Reading an antibody interface with GlpE, design by design

The target is the bacterial thiosulfate sulfurtransferase GlpE: MAKNHSPRFLEIVNSAKSRVPECTVQDVKSRRDKGEEFILIDVREDKEFNKGRIPGAIHLGKGIIERDVEQLVPDTSTLLILYCGGGFRSALAADNLQTMGYTNVISMDGGFSGWKSADYEIETE

The starting binder is an antibody Fv: VH: QVQLVQSGAEVKKPGASVKVSCKASGYLFLFTIIHWVRQAPGQGLEWVGWIKIYDDETFYAQKFRGRVTMTRDTSISTAYMELSRLRSDDTAVYYCARRLLFSSYKALDYWGRGTLVTVSS VL: QAVLTQPPSVSGAPGQRVTISCTGSSSNIGAGNDVHWYQQLPGTAPKLLIYGNNRRRSGVPDRFSGSKSGTSASLAITGLQAEDEADYYCQSVDDDKKEAVFGGGTQLTVL

Structure prediction before any mutation:
Amino acid sequence: MAKNHSPRFLEIVNSAKSRVPECTVQDVKSRRDKGEEFILIDVREDKEFNKGRIPGAIHLGKGIIERDVEQLVPDTSTLLILYCGGGFRSALAADNLQTMGYTNVISMDGGFSGWKSADYEIETE
Amino acid sequence: QVQLVQSGAEVKKPGASVKVSCKASGYLFLFTIIHWVRQAPGQGLEWVGWIKIYDDETFYAQKFRGRVTMTRDTSISTAYMELSRLRSDDTAVYYCARRLLFSSYKALDYWGRGTLVTVSS
Amino acid sequence: QAVLTQPPSVSGAPGQRVTISCTGSSSNIGAGNDVHWYQQLPGTAPKLLIYGNNRRRSGVPDRFSGSKSGTSASLAITGLQAEDEADYYCQSVDDDKKEAVFGGGTQLTVL
């Protein structure tokens, strides 16, 4: 089922989406198929990530990504693709990373739900 | 330019250990998996195992479990393979090879030039 | 013994077409796992040629092609050239061993 979001939440998400480049789940699948170099970051909660994720995704939850990302990815020009469940939390996170000076951050619209709906490979365990 | 530069040839006696290094440059070392593959003289390729650089997770071919250890030092972008209790049939060229962590395919897209390890009395 | 079976050698004249087979089992290629192909020129390290069964690596001529069916895969080389003389290896993943597995290699000779 589609999740109903509160109006105030949608307001900040739509504002963030106006500043953040987005891509589709198909775009990310294509990049992986071509062997392009990028970092895929899952910004969902621990429980969500532990139940299943896009293969090779690195987990940096939305609540800690601003604090921790620079230690992991000190080069601010690195291509980062962020995803969450549906593409809303990741848009907010990407917007904050752009404010921190990351110049190549993309939010994957459709998120993990869209990835599963496309029947693409997932990683469990 | 992606490069994997391996340490030089080694000559060892049976029972000894060898540690081969693989220094990466020109790409994001942390977000890759390094595989080790060996090739005995005149023979084919034999997979030894891999190390996921991001979290130090390893997986070894059953044939080498208990004798092989794979490590890495992210501060110098270097992966290592150590093989212990060497036998004469461990004589081979040992390659490191890269797999991108986020690739859809488990293919090895860049290889080092190899390190010859000779085990002889 | 190699887990994947390749012919030990194949040969062809310049301009001809050759194929190299790679036969696996239900636990690897037959499980739906992808096949990758490597070229090893004399005295050099292997080089990725074909990945994901049929995708050419950037810079690989279109006269190289790959395919997979059932428990087997095939590398085809058309318009054979002298510089194609090399050893060729297929590689997949074996689900039972959870290991990468290679074919035994095929020596291609250009006559």
């Amino acid at each position: 089922m589609a999740k109903n979001h509160s109006p105030r939440f949608l307001e900040i998400v739509n504002s963030a989406k106006s500043r953040v480049p987005e891509c589709t789940v198909q775009d990310v699948k294509s990049r992986r198929d071509k062997g392009e170099e990028f970092i895929l970051i899952d910004v969902r909660e621990d429980k969500e990530f532990n139940k299943g994720r896009i293969p090779g995704a690195i987990h940096l939850g939305k609540g800690i990504i601003e604090r921790d990302v620079e230690q992991l990815v000190p080069d601010t020009s690195t291509l980062l693709i962020l995803y969450c469940g549906g593409g809303f939390r990741s848009a907010l996170a990407a917007d904050n990373l752009q404010t921190m000076g990351y110049t190549n951050v993309i939010s994957m619209d459709g998120g993990f739900s869209g990835w599963k709906s496309a029947d693409y490979e997932i990683e469990t365990e | 330019q992606v490069q994997l530069v391996q340490s030089g040839a080694e000559v060892k006696k049976p029972g000894a250990s060898v540690k081969v290094s693989c220094k990466a440059s020109g790409y994001l070392f942390l977000f890759t998996i390094i595989h080790w593959v060996r090739q005995a003289p005149g023979q084919g390729l034999e997979w030894v195992g891999w190390i996921k650089i991001y979290d130090d997770e390893t997986f070894y071919a059953q044939k080498f479990r208990g004798r092989v250890t794979m490590t890495r030092d992210t501060s110098i972008s270097t992966a290592y393979m150590e093989l212990s209790r060497l036998r004469s049939d461990d004589t081979a060229v040992y390659y490191c090879a890269r797999r991108l962590l986020f690739s859809s395919y488990k293919a090895l897209d860049y290889w080092g030039r190899g390190t010859l390890v000779t085990v002889s009395s | 013994q190699a887990v994947l079976t390749q012919p030990p050698s194949v040969s062809g004249a310049p301009g001809q077409r050759v194929t190299i087979s790679c036969t696996g089992s239900s636990s690897n290629i037959g499980a739906g796992n992808d096949v990758h192909w490597y070229q090893q020129l004399p005295g050099t390290a292997p080089k990725l040629l074909i990945y994901g069964n049929n995708r050419r690596r950037s810079g690989v001529p279109d006269r190289f092609s790959g395919s997979k069916s059932g428990t087997s895969a095939s590398l085809a080389i058309t318009g054979l050239q002298a510089e194609d003389e090399a050893d060729y290896y297929c590689q997949s993943v074996d689900d039972d061993k959870k290991e990468a597995v290679f074919g035994g290699g095929t020596q291609l000779t250009v006559l």

Every structure here, and every gain, loss or tie, is a computational estimate rather than a measurement.

What does H:S103A do in CDR-H3? (H: and L: mark the heavy and light chains, each numbered sequentially, and residues without a prefix are GlpE's.) The modelled interaction gets much stronger, and this design becomes the baseline, the best so far, on which the next is built. With serine, the backbone here hydrogen-bonds to R32. Alanine only grazes R32 and G35, but its neighbour H:S104 gains a hydrogen bond to the backbone of D33. Dropping the hydroxyl may let the loop settle better against the helix carrying R32 and D33.

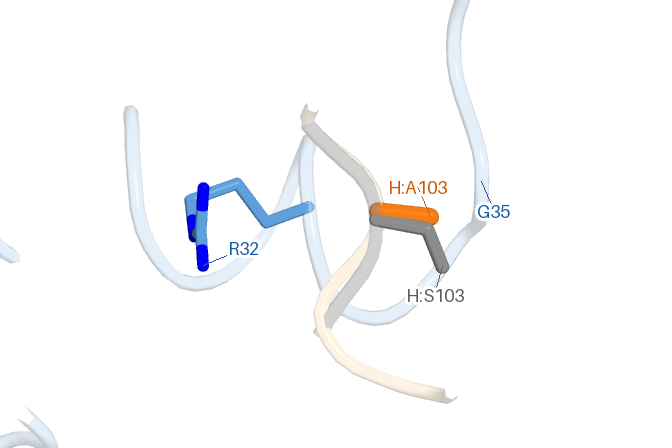
H:S103A beside R32 and G35, with the old side chain in gray, the new one in orange and the target's residues in blue. In every panel, a dashed line is a polar contact in that particular model; the description keeps to bonds found in a majority of the models.

What follows from H:L100H/L:R55E, in CDR-H3 and CDR-L2? The modelled interaction becomes far weaker, so the baseline stands. Histidine trades leucine's contact with G35 for packing and a hydrogen bond at E37, while H:L28 loses its hold on E37. On the light chain, the salt bridge to D33 disappears. New salt bridges, from H:R98 to E37 and H:K106 to E121, do not compensate. Placing a negative charge near D33 is a plausible cost, although neither change is tested alone.

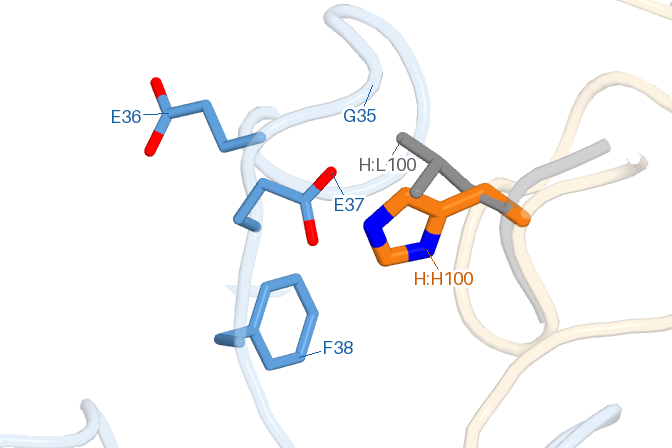
H:L100H with target residues G35, E36, E37 and F38.

How does the CDR-H3 pair H:A103S/H:S104D fare? It greatly weakens the modelled interaction and is dropped. In the baseline, H:S104 lies against R32 and D33 and hydrogen-bonds to them, whereas the variant cannot be placed reliably on GlpE. Aspartate might be repelled by D33, but this design also undoes the favorable alanine, which could account for the loss by itself.

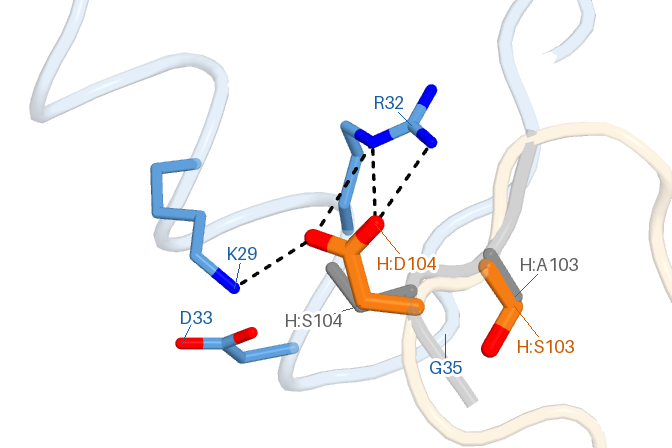
H:A103S/H:S104D with target residues K29, R32, D33 and G35.

What about H:Y54S, in CDR-H2? The modelled interaction is much weaker, and tyrosine stays. Its ring rests on I58, in a strand, and L72, in a helix. With serine, no dependable pose emerges, perhaps because a short polar side chain cannot cover this hydrophobic patch.

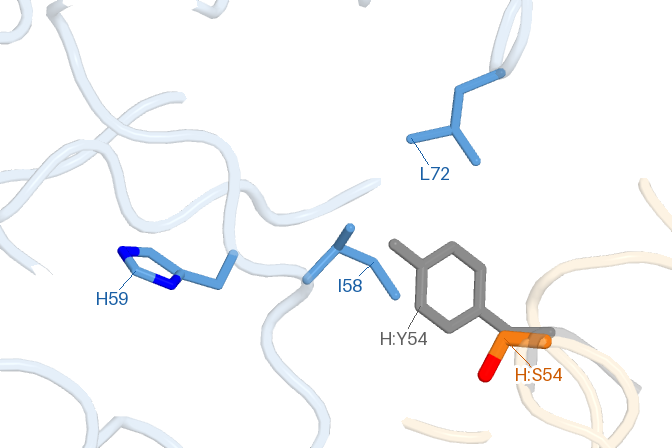
H:Y54S laid onto the baseline pose, near I58, H59 and L72.

How does CDR-H1 respond to H:L28V? The result is a far weaker modelled interaction, so leucine is kept. Leucine sits against E37 and I39, and its backbone hydrogen-bonds to E37. The valine design's placement is uncertain. Valine is also hydrophobic, but it is shorter and branches next to the backbone, so reach and shape probably matter here.

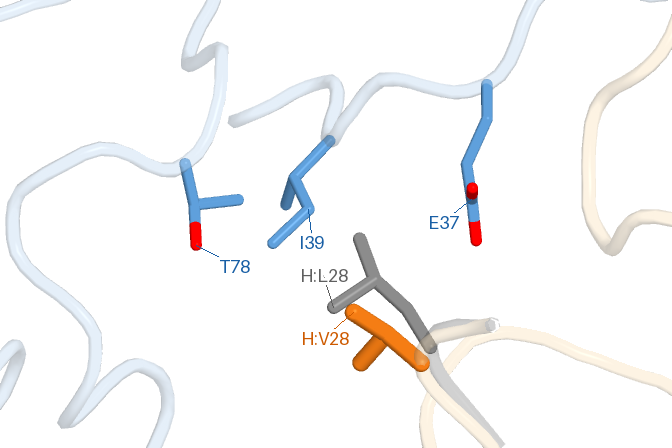
H:L28V laid onto the baseline pose, near E37, I39 and T78.

What happens with H:Y105H, in CDR-H3? The modelled interaction gets weaker, and the baseline is retained. Tyrosine leans on D33, while histidine only brushes the stretch from R32 to G35. Polar contacts appear elsewhere, including a salt bridge from H:R98 to E37, but H:L28 lets go of E37 and H:S104 loses its bond to the D33 backbone. The smaller, more polar ring may support the loop less well against the helix.

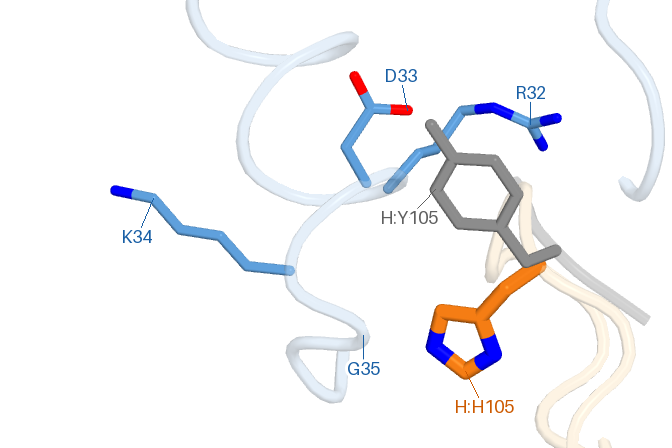
H:Y105H with target residues R32, D33, K34 and G35.

And H:Y105F/H:A107H, in the same loop? This pair strengthens the modelled interaction, and both changes enter the baseline. Phenylalanine rests on D33 just as tyrosine does, suggesting that the contact needs no hydroxyl. Position H:107 has no lasting contact with GlpE as either alanine or histidine. The contacts do not explain the gain, and neither change can be credited alone.

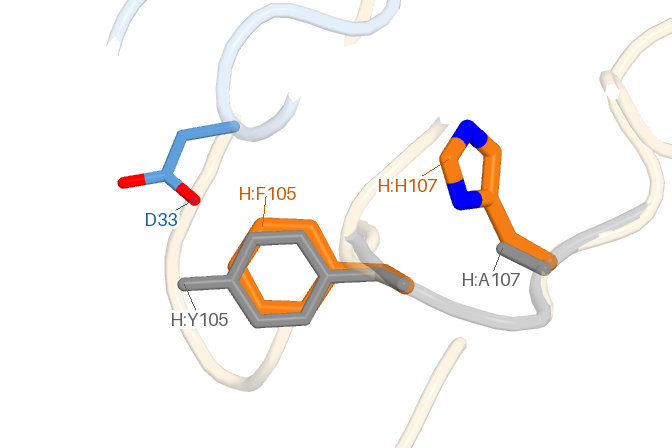
H:Y105F/H:A107H with target residue D33.

What comes of H:Y54M/L:Y51H, which combines CDR-H2 with a light-chain framework position? The modelled interaction weakens sharply, and neither change is kept. In the baseline, H:Y54 covers I58 and L72, and L:Y51 hydrogen-bonds to the backbone of K34. The variant has no trustworthy pose to compare. Together with the serine result, this hints that H:54 needs its ring, but the light-chain change could also be responsible.

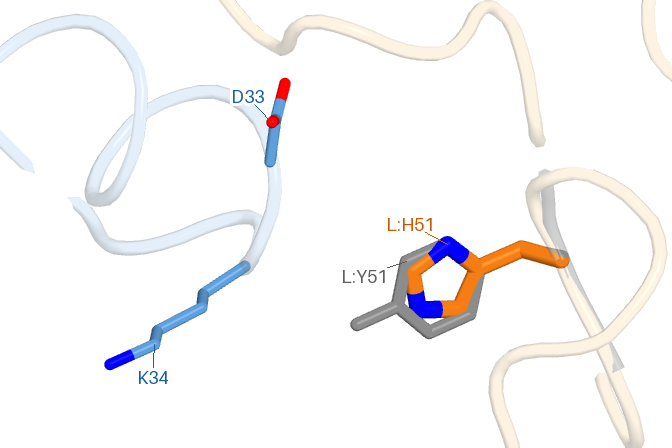
L:Y51H laid onto the baseline pose, near D33 and K34.

Where does H:L101D, in CDR-H3, lead? To a much weaker modelled interaction, so leucine remains. Leucine lies against G56, where the lack of a side chain leaves backbone accessible. Aspartate hardly reaches it, and neighbouring H:F102 loses contact with I58. A charge is probably costly at a spot otherwise covered by a nonpolar group.

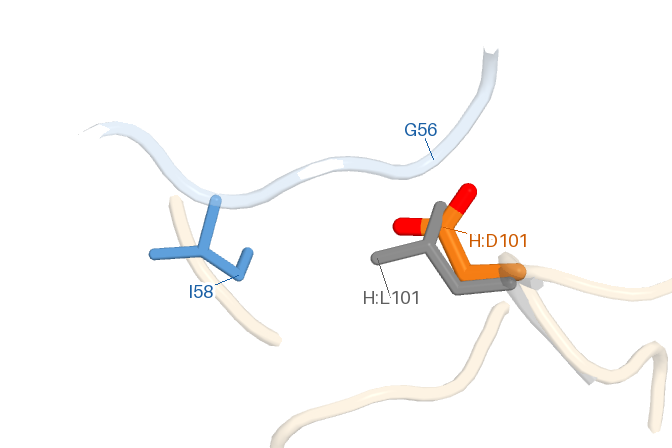
H:L101D with target residues G56 and I58.

What is the effect of H:F102Q, one position along? The modelled interaction grows stronger, and glutamine joins the baseline. Phenylalanine touches F38, I39, L40, G56, A57 and I58. Glutamine packs only against F38, but it keeps the backbone hydrogen bond to R32 and adds bonds to the backbones of E36 and F38. Nearby, H:L100 leaves G35. The new bonds may help, or the ring may simply be too bulky despite its broad contact.

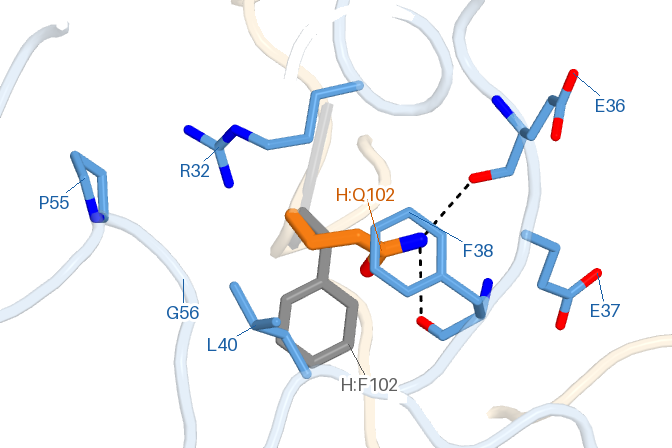
H:F102Q among R32, E36, E37, F38, L40, P55 and G56.

How does H:T32S, in CDR-H1, compare? The modelled interaction is about the same, and the baseline keeps threonine. Neither side chain makes steady contact with GlpE. A salt bridge from H:R98 to E37, present in this baseline, is lost without evident cost.

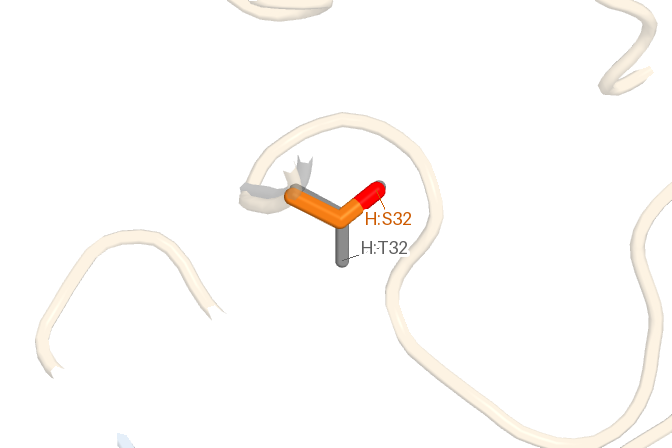
H:T32S, with no target residue close enough to be drawn.

What does H:Q102V do to CDR-H3? It makes the modelled interaction stronger, and valine is carried forward. The backbone bond to R32 and the packing against F38 survive, while glutamine's bonds to the E36 and F38 backbones go, as does the H:R98 salt bridge. Those bonds therefore look dispensable. Since glutamine outranks phenylalanine and valine outranks glutamine, a compact side chain seems to fit this site best.

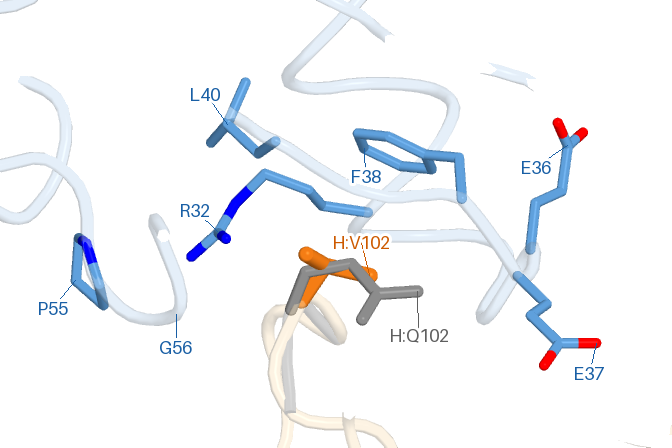
H:Q102V among R32, E36, E37, F38, L40, P55 and G56.

What if CDR-H1 gains a hydroxyl through H:F31Y? The modelled interaction gets much weaker, and phenylalanine is retained. Its ring sits on I39 and I58, whereas tyrosine meets L72 in a shifted pose, and L:Y51 loses its bond to the K34 backbone. The hydroxyl is probably hard to accommodate against the isoleucines, whose side chains offer it no hydrogen-bond partner.

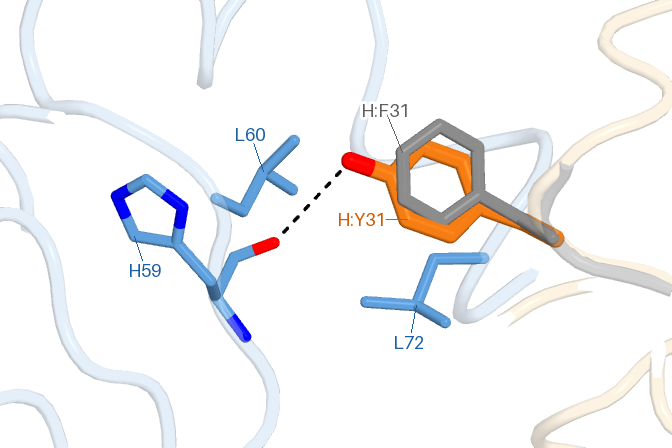
H:F31Y near H59, L60 and L72, with the previous binder laid onto the new pose.

What if the framework loses a hydroxyl through L:Y51F? The modelled interaction holds roughly level, so the baseline keeps tyrosine. Hydrogen bonds to the backbones of D33 and K34 give way to packing against K34, and the salt bridge from H:R98 to E37 returns. The new contacts may offset the old, or the hydroxyl may contribute little.

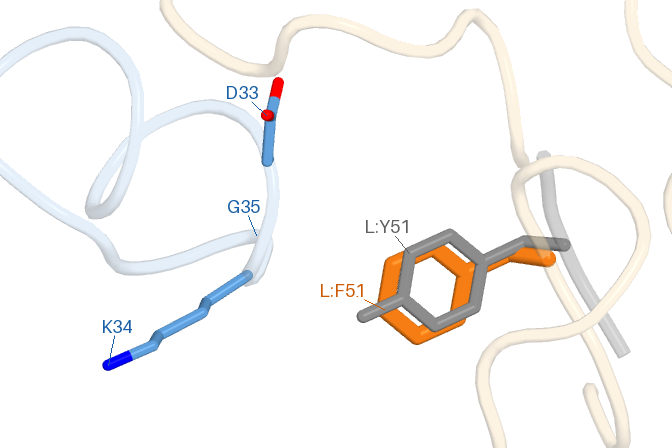
L:Y51F with target residues D33, K34 and G35.

The best design overall carries H:F102V/H:S103A/H:Y105F/H:A107H. Its interface is confidently predicted, and its modelled interaction is far stronger than the starting binder's. Its sequence is: VH: QVQLVQSGAEVKKPGASVKVSCKASGYLFLFTIIHWVRQAPGQGLEWVGWIKIYDDETFYAQKFRGRVTMTRDTSISTAYMELSRLRSDDTAVYYCARRLLVASFKHLDYWGRGTLVTVSS VL: QAVLTQPPSVSGAPGQRVTISCTGSSSNIGAGNDVHWYQQLPGTAPKLLIYGNNRRRSGVPDRFSGSKSGTSASLAITGLQAEDEADYYCQSVDDDKKEAVFGGGTQLTVL

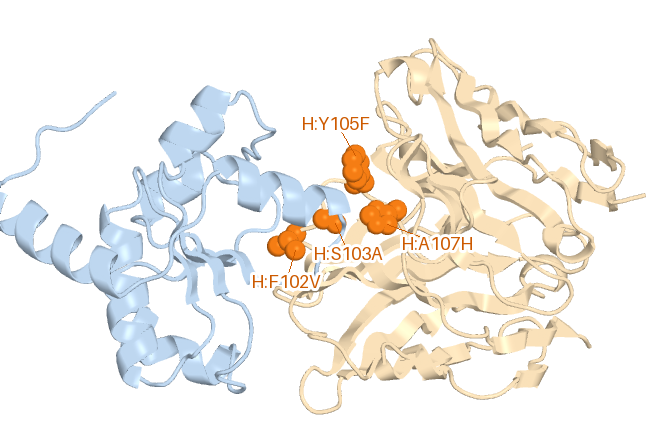
The whole final complex, with GlpE in pale blue, the binder in pale orange and the side chains that differ from the start as orange spheres.

Against GlpE, the predictions favor a binder that covers the hydrophobic patch of I39, I58 and L72 while holding the helix at R32 to K34. On the patch, they prefer leucine at H:28, phenylalanine at H:31 and tyrosine at H:54, with leucine at H:101 over nearby G56 and compact valine at H:102 against F38. At the helix, they favor alanine at H:103 beside a hydrogen-bonding serine at H:104, six-membered aromatic rings at H:105 and L:51, and probably arginine at L:55 to pair with D33.

The predictions argue against shortening H:28 or H:54, adding a hydroxyl at H:31 or H:103, and placing a bulky ring at H:102, aspartate at H:101 or histidine at H:105. Acidic side chains facing D33 also look best avoided, although that evidence comes only from paired changes.